Student: The target is the pili assembly chaperone N-terminal domain-containing protein from Enterobacteriaceae.

Target sequence: MPGDRESLFYLNVLDIPPNSDENKDKNIIKFALQNRIKLIYRPPGVQKVDKATFSRLQLLRAPGSISVKNNSANWITIPEVKAKSKVNKETLLLAPWSSQSITTTAVVNSYTVTLIDDSGNYLNETIKIEN

Starting binder: EVTFSKNGSAIVITHDPDDPDKPAEVKFPYNNGHREIRITLWLYREDGKPKIKAKAYVKDPNGSYSSVEATIEEPVDAN

Structure prediction before any mutation:
Amino acid sequence: MPGDRESLFYLNVLDIPPNSDENKDKNIIKFALQNRIKLIYRPPGVQKVDKATFSRLQLLRAPGSISVKNNSANWITIPEVKAKSKVNKETLLLAPWSSQSITTTAVVNSYTVTLIDDSGNYLNETIKIEN
Amino acid sequence: EVTFSKNGSAIVITHDPDDPDKPAEVKFPYNNGHREIRITLWLYREDGKPKIKAKAYVKDPNGSYSSVEATIEEPVDAN
Repeated sequence: MPGDRESLFYLNVLDIPPNSDENKDKNIIKFALQNRIKLIYRPPGVQKVDKATFSRLQLLRAPGSISVKNNSANWITIPEVKAKSKVNKETLLLAPWSSQSITTTAVVNSYTVTLIDDSGNYLNETIKIEN
Repeated sequence: EVTFSKNGSAIVITHDPDDPDKPAEVKFPYNNGHREIRITLWLYREDGKPKIKAKAYVKDPNGSYSSVEATIEEPVDAN
């Protein structure tokens, strides 16, 4: 694990509910609950994820797409990038110092970006796109 | 102690890997808190490298326990 950026692990939790009398009656299929949860180790000196994190995000124009660049040591979850409407079909999960592309036909000079902070709050900010 | 939110946030560990007496605990409440999964996370070192171990159990207000398993996947490589 690098000491100057966050490391991402996945924690898998499988919860099998107890049997009940109706389950023993026949071929009732039990439903196990499985959760895959992001687990982030943040080394000493790496910043928290909060409103200031937006200053480390960069949007870059490309043919038929935009690039979302993470200029931080954090793993950043972005549920929404919005022009007139949401342009990302899936939530973005940006590794430290990485970029991801969103295919879009939108022609705008800025996007409203939503990220999830350390407390699970949705924060948003409008970010100008660059060339 | 860390309480997990259901809104899709990540669990963030800032615990010192050289302090084995202070594990993080994560709680997953269900059914308005009537059922709860608890996971203990230890950050430790193996051959000088930080590692994470997890142990899980369920807390059920009716005194019943179901099977729970918790595993840690290999770290995601960010390149």

Tutor: Every structure and every verdict on binding here is computed rather than measured.

Student: What does N7G+P75S do? The binder's loop residues Asn7 and Pro75 rest on target Tyr122 and Phe9, respectively.

Tutor: The ranking hardly moves, so the start remains the incumbent. Ser75 makes a backbone hydrogen bond with target Leu8, but binder Val76 loses its own, probably an even trade. Gly7 only grazes target Gly120.

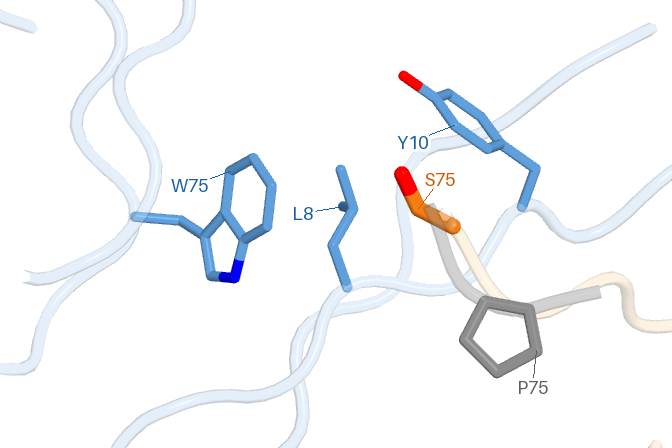
P75S near target Leu8, Tyr10 and Trp75, with the old side chain overlaid in gray, the new one orange and target residues blue. Each close-up shows one of several predicted models, with close polar atoms joined by dashes; the discussion ignores those that don't recur across predictions.

Student: And N7K+V12I+I72V? Besides Asn7 on target Tyr122, binder strand residue Val12 touches target Arg42, and Ile72 touches target Phe9 and Leu11.

Tutor: Predicted affinity rises sharply, making this the incumbent. Ile12 covers target Ile40 as well as Arg42, Val72 meets target Phe9 and Leu39, and Lys7 makes little contact. A better hydrophobic fit may contribute, but other contacts vanish, and no single mutation can take credit.

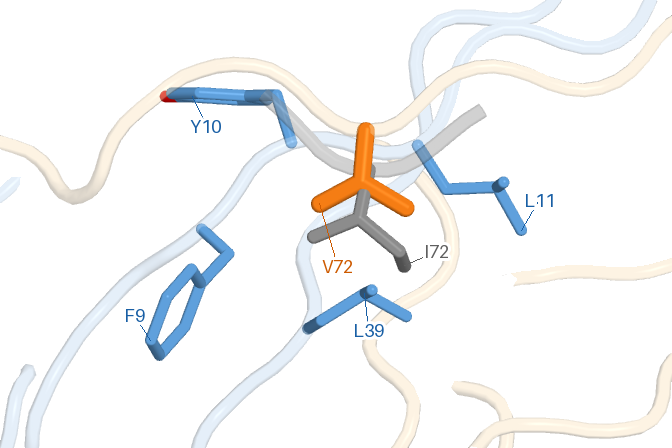
I72V with target Phe9, Tyr10, Leu11 and Leu39.

Student: What about K7R+V76P? Lys7 skims target Ile116 and Tyr122. Loop residue Val76 bonds to target Leu8's backbone and contacts Tyr10 and Trp75.

Tutor: The pair is predicted to be harmless, and the incumbent stays. Arg7 remains peripheral, while Pro76, lacking an amide hydrogen, loses steady contact. New packing elsewhere, including binder Glu74 on target Phe9, may compensate.

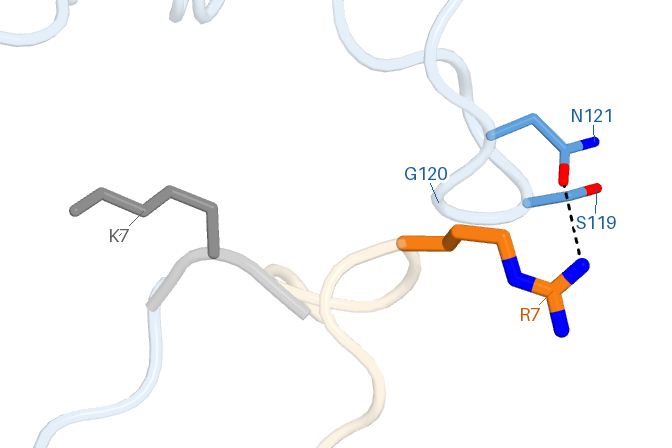
K7R, overlaid, near target Ser119, Gly120 and Asn121.

Student: How does I13L+P75V fare? Strand residue Ile13 pairs with the backbone of target Ile40 and Arg42 and touches Tyr41. Pro75 lies on target Phe9.

Tutor: It ranks higher and becomes the incumbent. Leu13 keeps the pairing. Val75 takes over Val76's backbone bond to target Leu8 and nestles against Leu8, Tyr10 and Trp75. Serine made that bond without a gain, so valine's hydrophobic bulk may matter, though Leu13 could too.

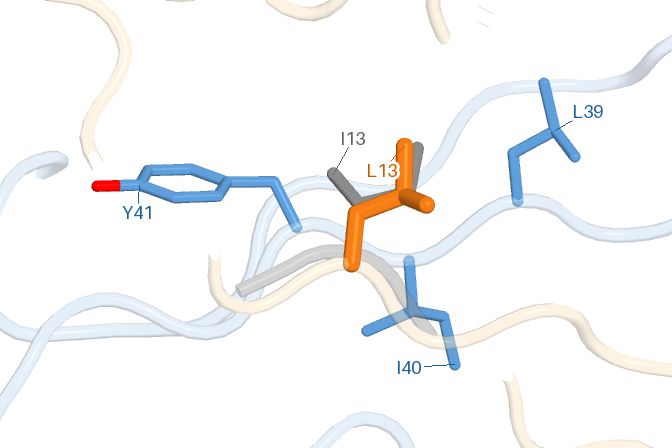
I13L beside target Leu39, Ile40 and Tyr41.

Student: What of G8D+T71H+E73V? Loop residue Gly8 brushes target Lys38. Strand residues Thr71 and Glu73 pair with target Asn12 and Tyr10, and Glu73 also bonds to Asn12 and forms a salt bridge with Arg36.

Tutor: Predicted binding is essentially unchanged, so nothing carries forward. Asp8 reaches target Ile116. Val73 gives up the side-chain bonds, but both backbone pairings survive, suggesting they matter more.

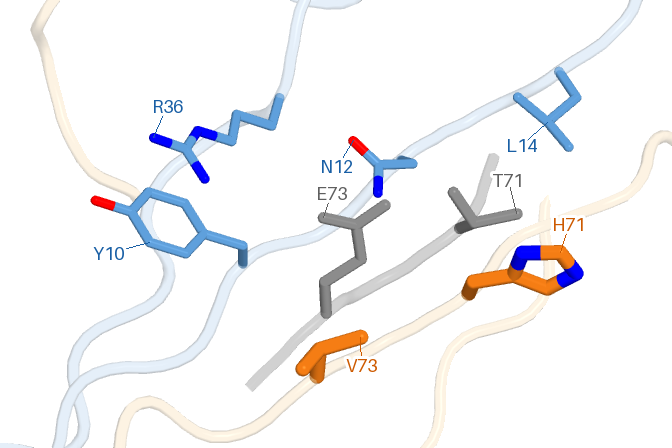
E73V and T71H with target Tyr10, Asn12, Leu14 and Arg36.

Student: And H15A+Y30I? Loop residue His15 grazes target Tyr41, while strand residue Tyr30 hydrogen-bonds to target Asp15 and touches Phe31.

Tutor: This variant is inferior by the score and is dropped. Ala15 still grazes Tyr41. Ile30 touches Asp15 but loses the bond and the Phe31 contact, so tyrosine's hydroxyl and ring may be missed.

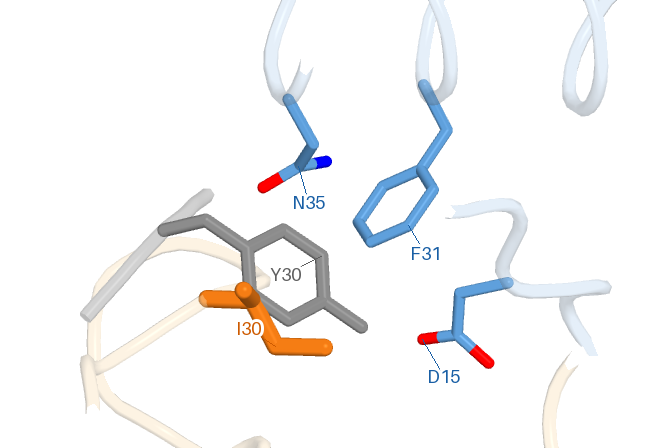
Y30I near target Asp15, Phe31 and Asn35.

Student: What happens with S5N+G8A+S9N+E74P? In the binder's loop, Ser5 skims target Ile116 and Gly120, and Gly8 skims Lys38. On the strands, Ser9 pairs with target Lys38 and Glu74 rests on Phe9.

Tutor: Predicted binding is stronger, and all four enter the incumbent. Asn5 hydrogen-bonds to the backbone of target Asp117 and Asp118, and Asn9 to that of Arg36. Ala8 bonds through its backbone to target Lys38 and touches Ile116, while Pro74 keeps the Phe9 contact. Asparagine's amide plausibly reaches backbone groups that serine cannot, though no mutation is isolated.

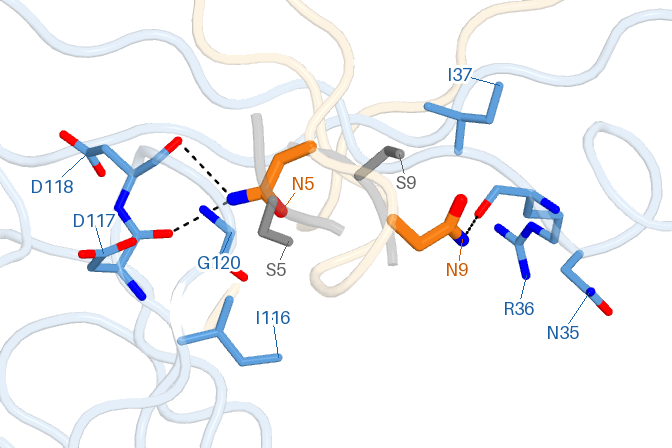
S9N and S5N with target Arg36, Ile37, Asp117 and Asp118.

Student: What about N32V+R35Q? Loop residue Asn32 has no lasting contact, and strand residue Arg35 only brushes target Pro17, Pro18 and Asn19.

Tutor: Predicted affinity falls steeply, so the incumbent holds. Val32 grazes target Asn35, and Gln35 grazes Asp15. Such faint contacts explain little, though losing a positive charge near Asp15 could matter.

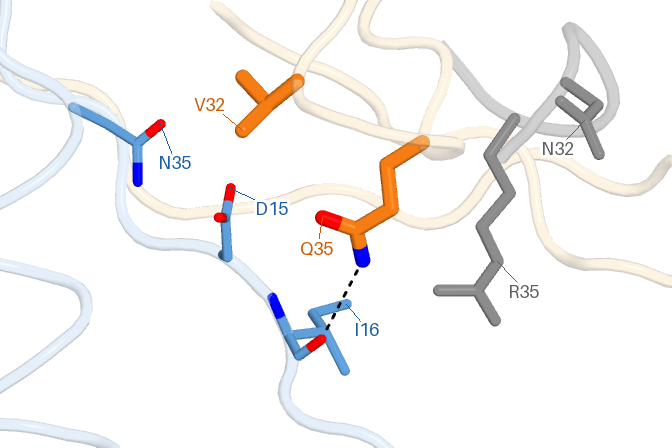
R35Q and N32V, overlaid, near target Asp15, Ile16 and Asn35.

Student: And N5L+R35I+A78S? Asn5 bonds to target Asp117 and Asp118, Arg35 skims the target's Pro17 loop, and Ala78, in the tail, has no steady partner.

Tutor: It ranks far lower and is set aside. Leu5 lies on target Asp118 and Ser119, but its side chain cannot hydrogen-bond. Ile35 meets target Phe31, and Ser78 stays free. Losing either polar side chain could be responsible.

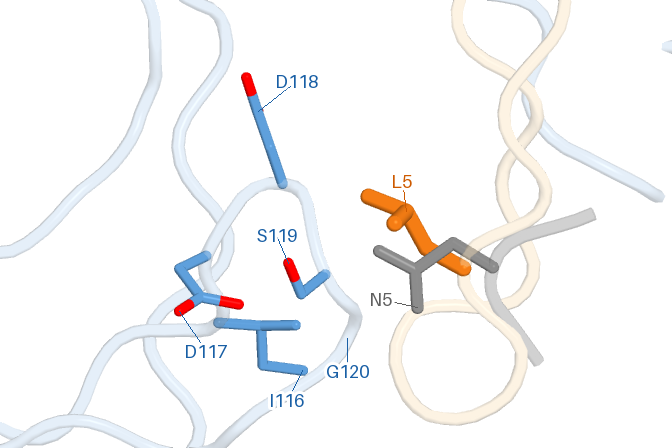
N5L beside target Asp117, Asp118 and Ser119.

Student: How about H15S+D18L, in one binder loop? His15 lightly touches target Tyr41, and Asp18 makes no stable contact.

Tutor: Together they are predicted to be harmful, and neither is kept. Leu18 gains target Tyr41 and Ser15 stays marginal, but binder Asn5 loses its bond to target Asp118. Both His15 replacements accompany declines, hinting at a role its contacts don't reveal.

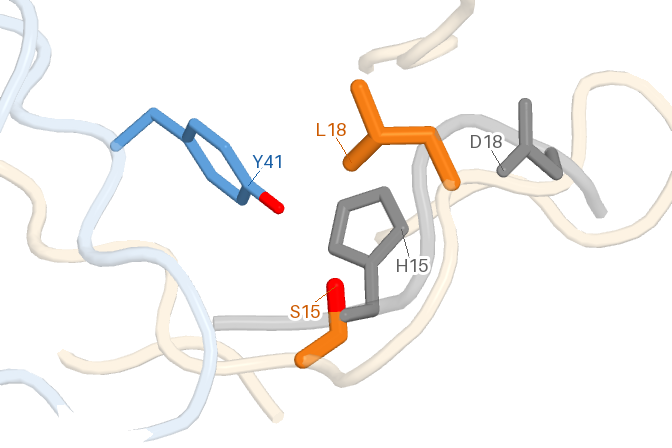
H15S and D18L with target Tyr41.

Student: What does D16I+N31R do? Both sit in loops, Asp16 without a steady partner and Asn31 grazing target Asn19.

Tutor: The variant ranks level with the incumbent, which stays. Ile16 contacts target Met1 and Tyr41, and Arg31 forms a salt bridge with target Asp15. Losses elsewhere, including binder Ile12 on target Arg42, may cancel these gains.

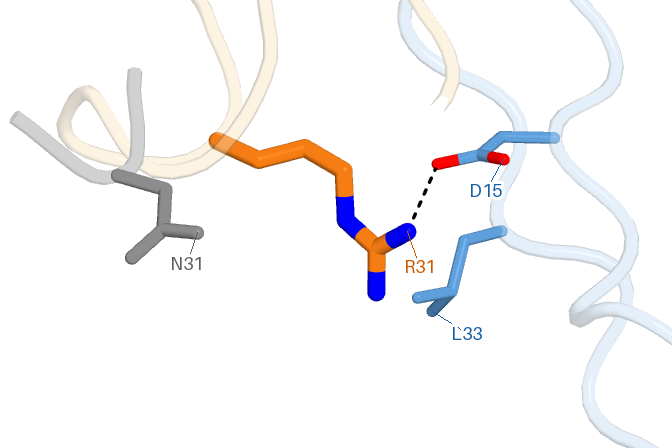
N31R, overlaid, with target Asp15 and Leu33.

Student: And I37M+E69A+E73K? Binder strand residue Ile37 brushes target Ile16 and Leu33. Loop residue Glu69 pairs with and leans on target Leu14, and Glu73 pairs with Tyr10 and bridges to Arg36.

Tutor: Predicted affinity holds steady, leaving the incumbent in place. Met37 reaches target Val13, while Ala69 and Lys73 keep only their backbone bonds. Even charge reversal is tolerated, so the salt bridge again looks dispensable.

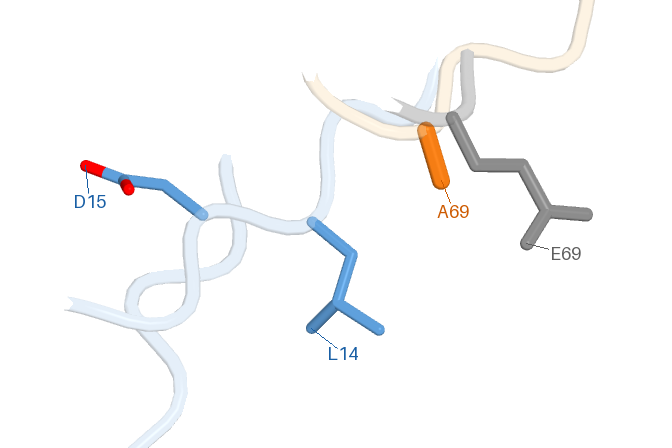
E69A beside target Leu14 and Asp15.

Student: What of N5L+K51Q+V75I+A78L? Asn5 bonds to target Asp117 and Asp118, and strand residue Lys51 skims Phe9. Val75 sits against target Leu8, Tyr10 and Trp75, while Ala78 is free.

Tutor: Predicted binding is weaker, so these are discarded. Leu5 again forfeits the hydrogen bonds, and Ile75 loses target Trp75; either could explain it. Contacts at binder positions 51 and 78 are unchanged.

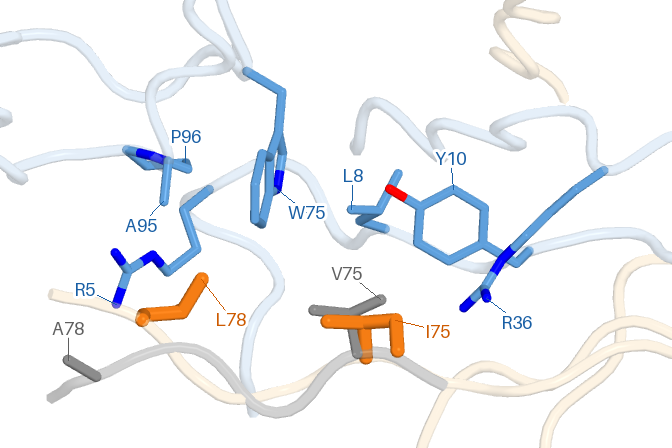
V75I and A78L near target Leu8, Tyr10 and Trp75.

Student: How does L13F+Y30I+R35Q fare? Leu13 pairs with target Ile40 and Arg42, Tyr30 now rests on the target's helical Asp25 and Ile29, and Arg35 skims its Pro17 loop.

Tutor: It ranks lower and isn't adopted. Phe13 keeps the pairing and adds target Tyr41, but Ile30 and Gln35 lose steady contact. Both appeared in earlier declines, making them the likelier causes.

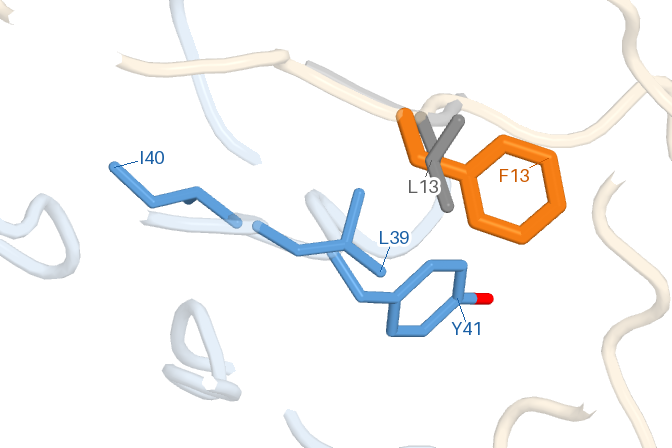
L13F with target Leu39, Ile40 and Tyr41.

Student: What about F28V+L41F? These binder strand residues lie on target Ile37 and Leu39, respectively.

Tutor: The variant is far inferior by the score, and the incumbent stands. Both contacts persist, and Phe41 adds target Leu11, but binder Phe4, Pro17 and Pro50 lose packing. Redistributing bulk may spoil the hydrophobic fit.

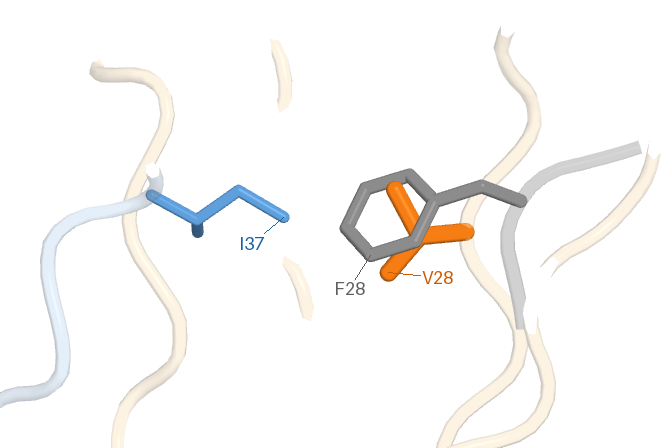
F28V, overlaid, beside target Ile37.

Student: And N5S+I12P+A56L? Asn5 bonds to target Asp117 and Asp118. On the strands, Ile12 touches target Arg42 and Asp118, and Ala56 touches Val13.

Tutor: Predicted binding is much weaker, so none is retained. The binder shifts on the target: Ser5 loses the bonds, Pro12 only grazes Arg42, and Leu56 meets target Leu11 and Val13. Proline may distort the pairing strand, or leucine may crowd the interface.

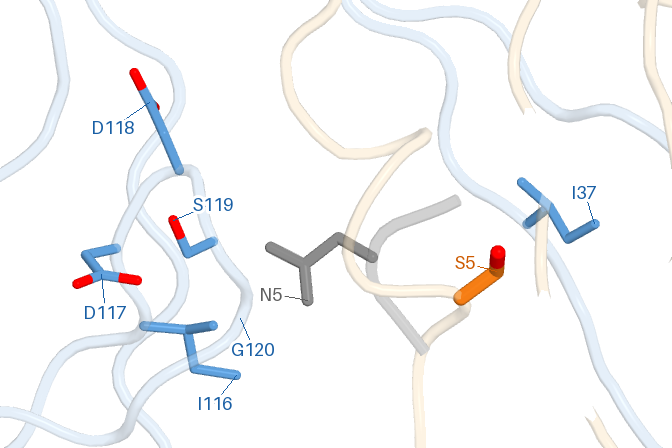
N5S with target Ile37, Asp117 and Asp118.

Student: What happens with T14I+A54V? Loop residue Thr14 leans on target Arg42, and strand residue Ala54 just reaches target Leu11.

Tutor: It is predicted to be very harmful and is left behind. Ile14 keeps Arg42 and Val54 presses on Leu11, while binder Ile12 loses target Arg42 and Val58 loses target Pro17. Crowding is possible, but the contacts don't settle it.

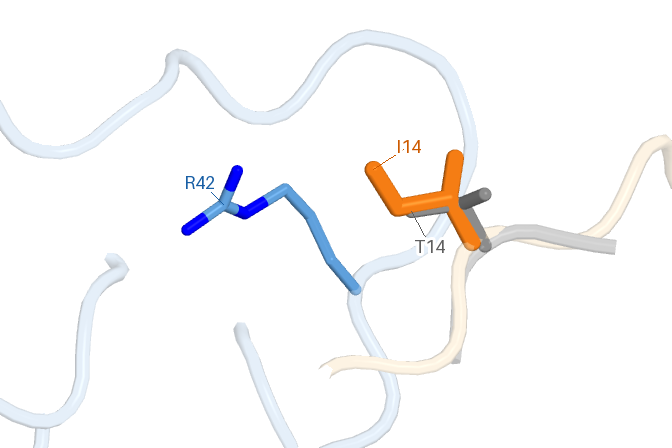
T14I beside target Arg42.

Student: Which design is best overall?

Tutor: The incumbent carrying S5N+N7K+G8A+S9N+V12I+I13L+I72V+E74P+P75V ranks far above the start, with a confidently predicted interface.

Its sequence is: EVTFNKKANAIILTHDPDDPDKPAEVKFPYNNGHREIRITLWLYREDGKPKIKAKAYVKDPNGSYSSVEATVEPVVDAN

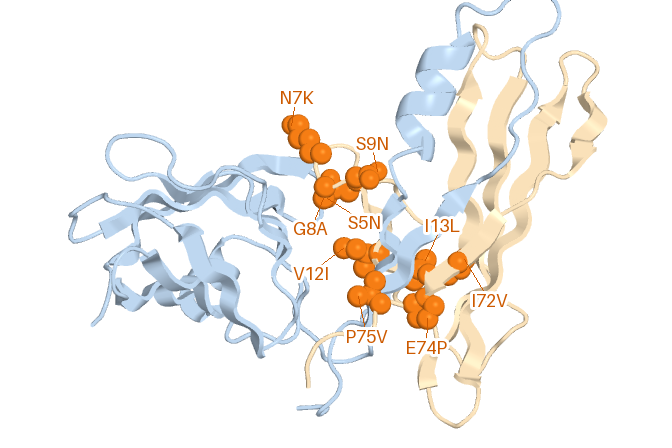
The final complex, with the target pale blue, the binder pale orange and side chains that differ from the start as orange spheres.

Student: So what does this target want from a binder?

Tutor: The predictions favor backbone pairing along two target strands: binder positions 9, 11 and 13 with target Lys38, Ile40 and Arg42, and binder positions 69, 71, 73 and 75 with target Leu14, Asn12, Tyr10 and Leu8. Side chains at 69, 71 and 73 appear flexible in identity.

They also favor well-fitted hydrophobic residues, such as binder Ile11, Phe28, Leu41 and Val72, over target Phe9, Ile37 and Leu39, with Ile12 on target Arg42 and Val75 against target Trp75. At binder positions 5 and 9, asparagine suits the exposed target backbone.

Since the mutations came in groups, the cautions are tentative. The predictions disfavor replacing binder Asn5, His15, Tyr30 or Arg35, putting proline at 12, and enlarging binder Leu41, Ala54 or Ala56. Extra contacts alone do not reliably raise predicted affinity.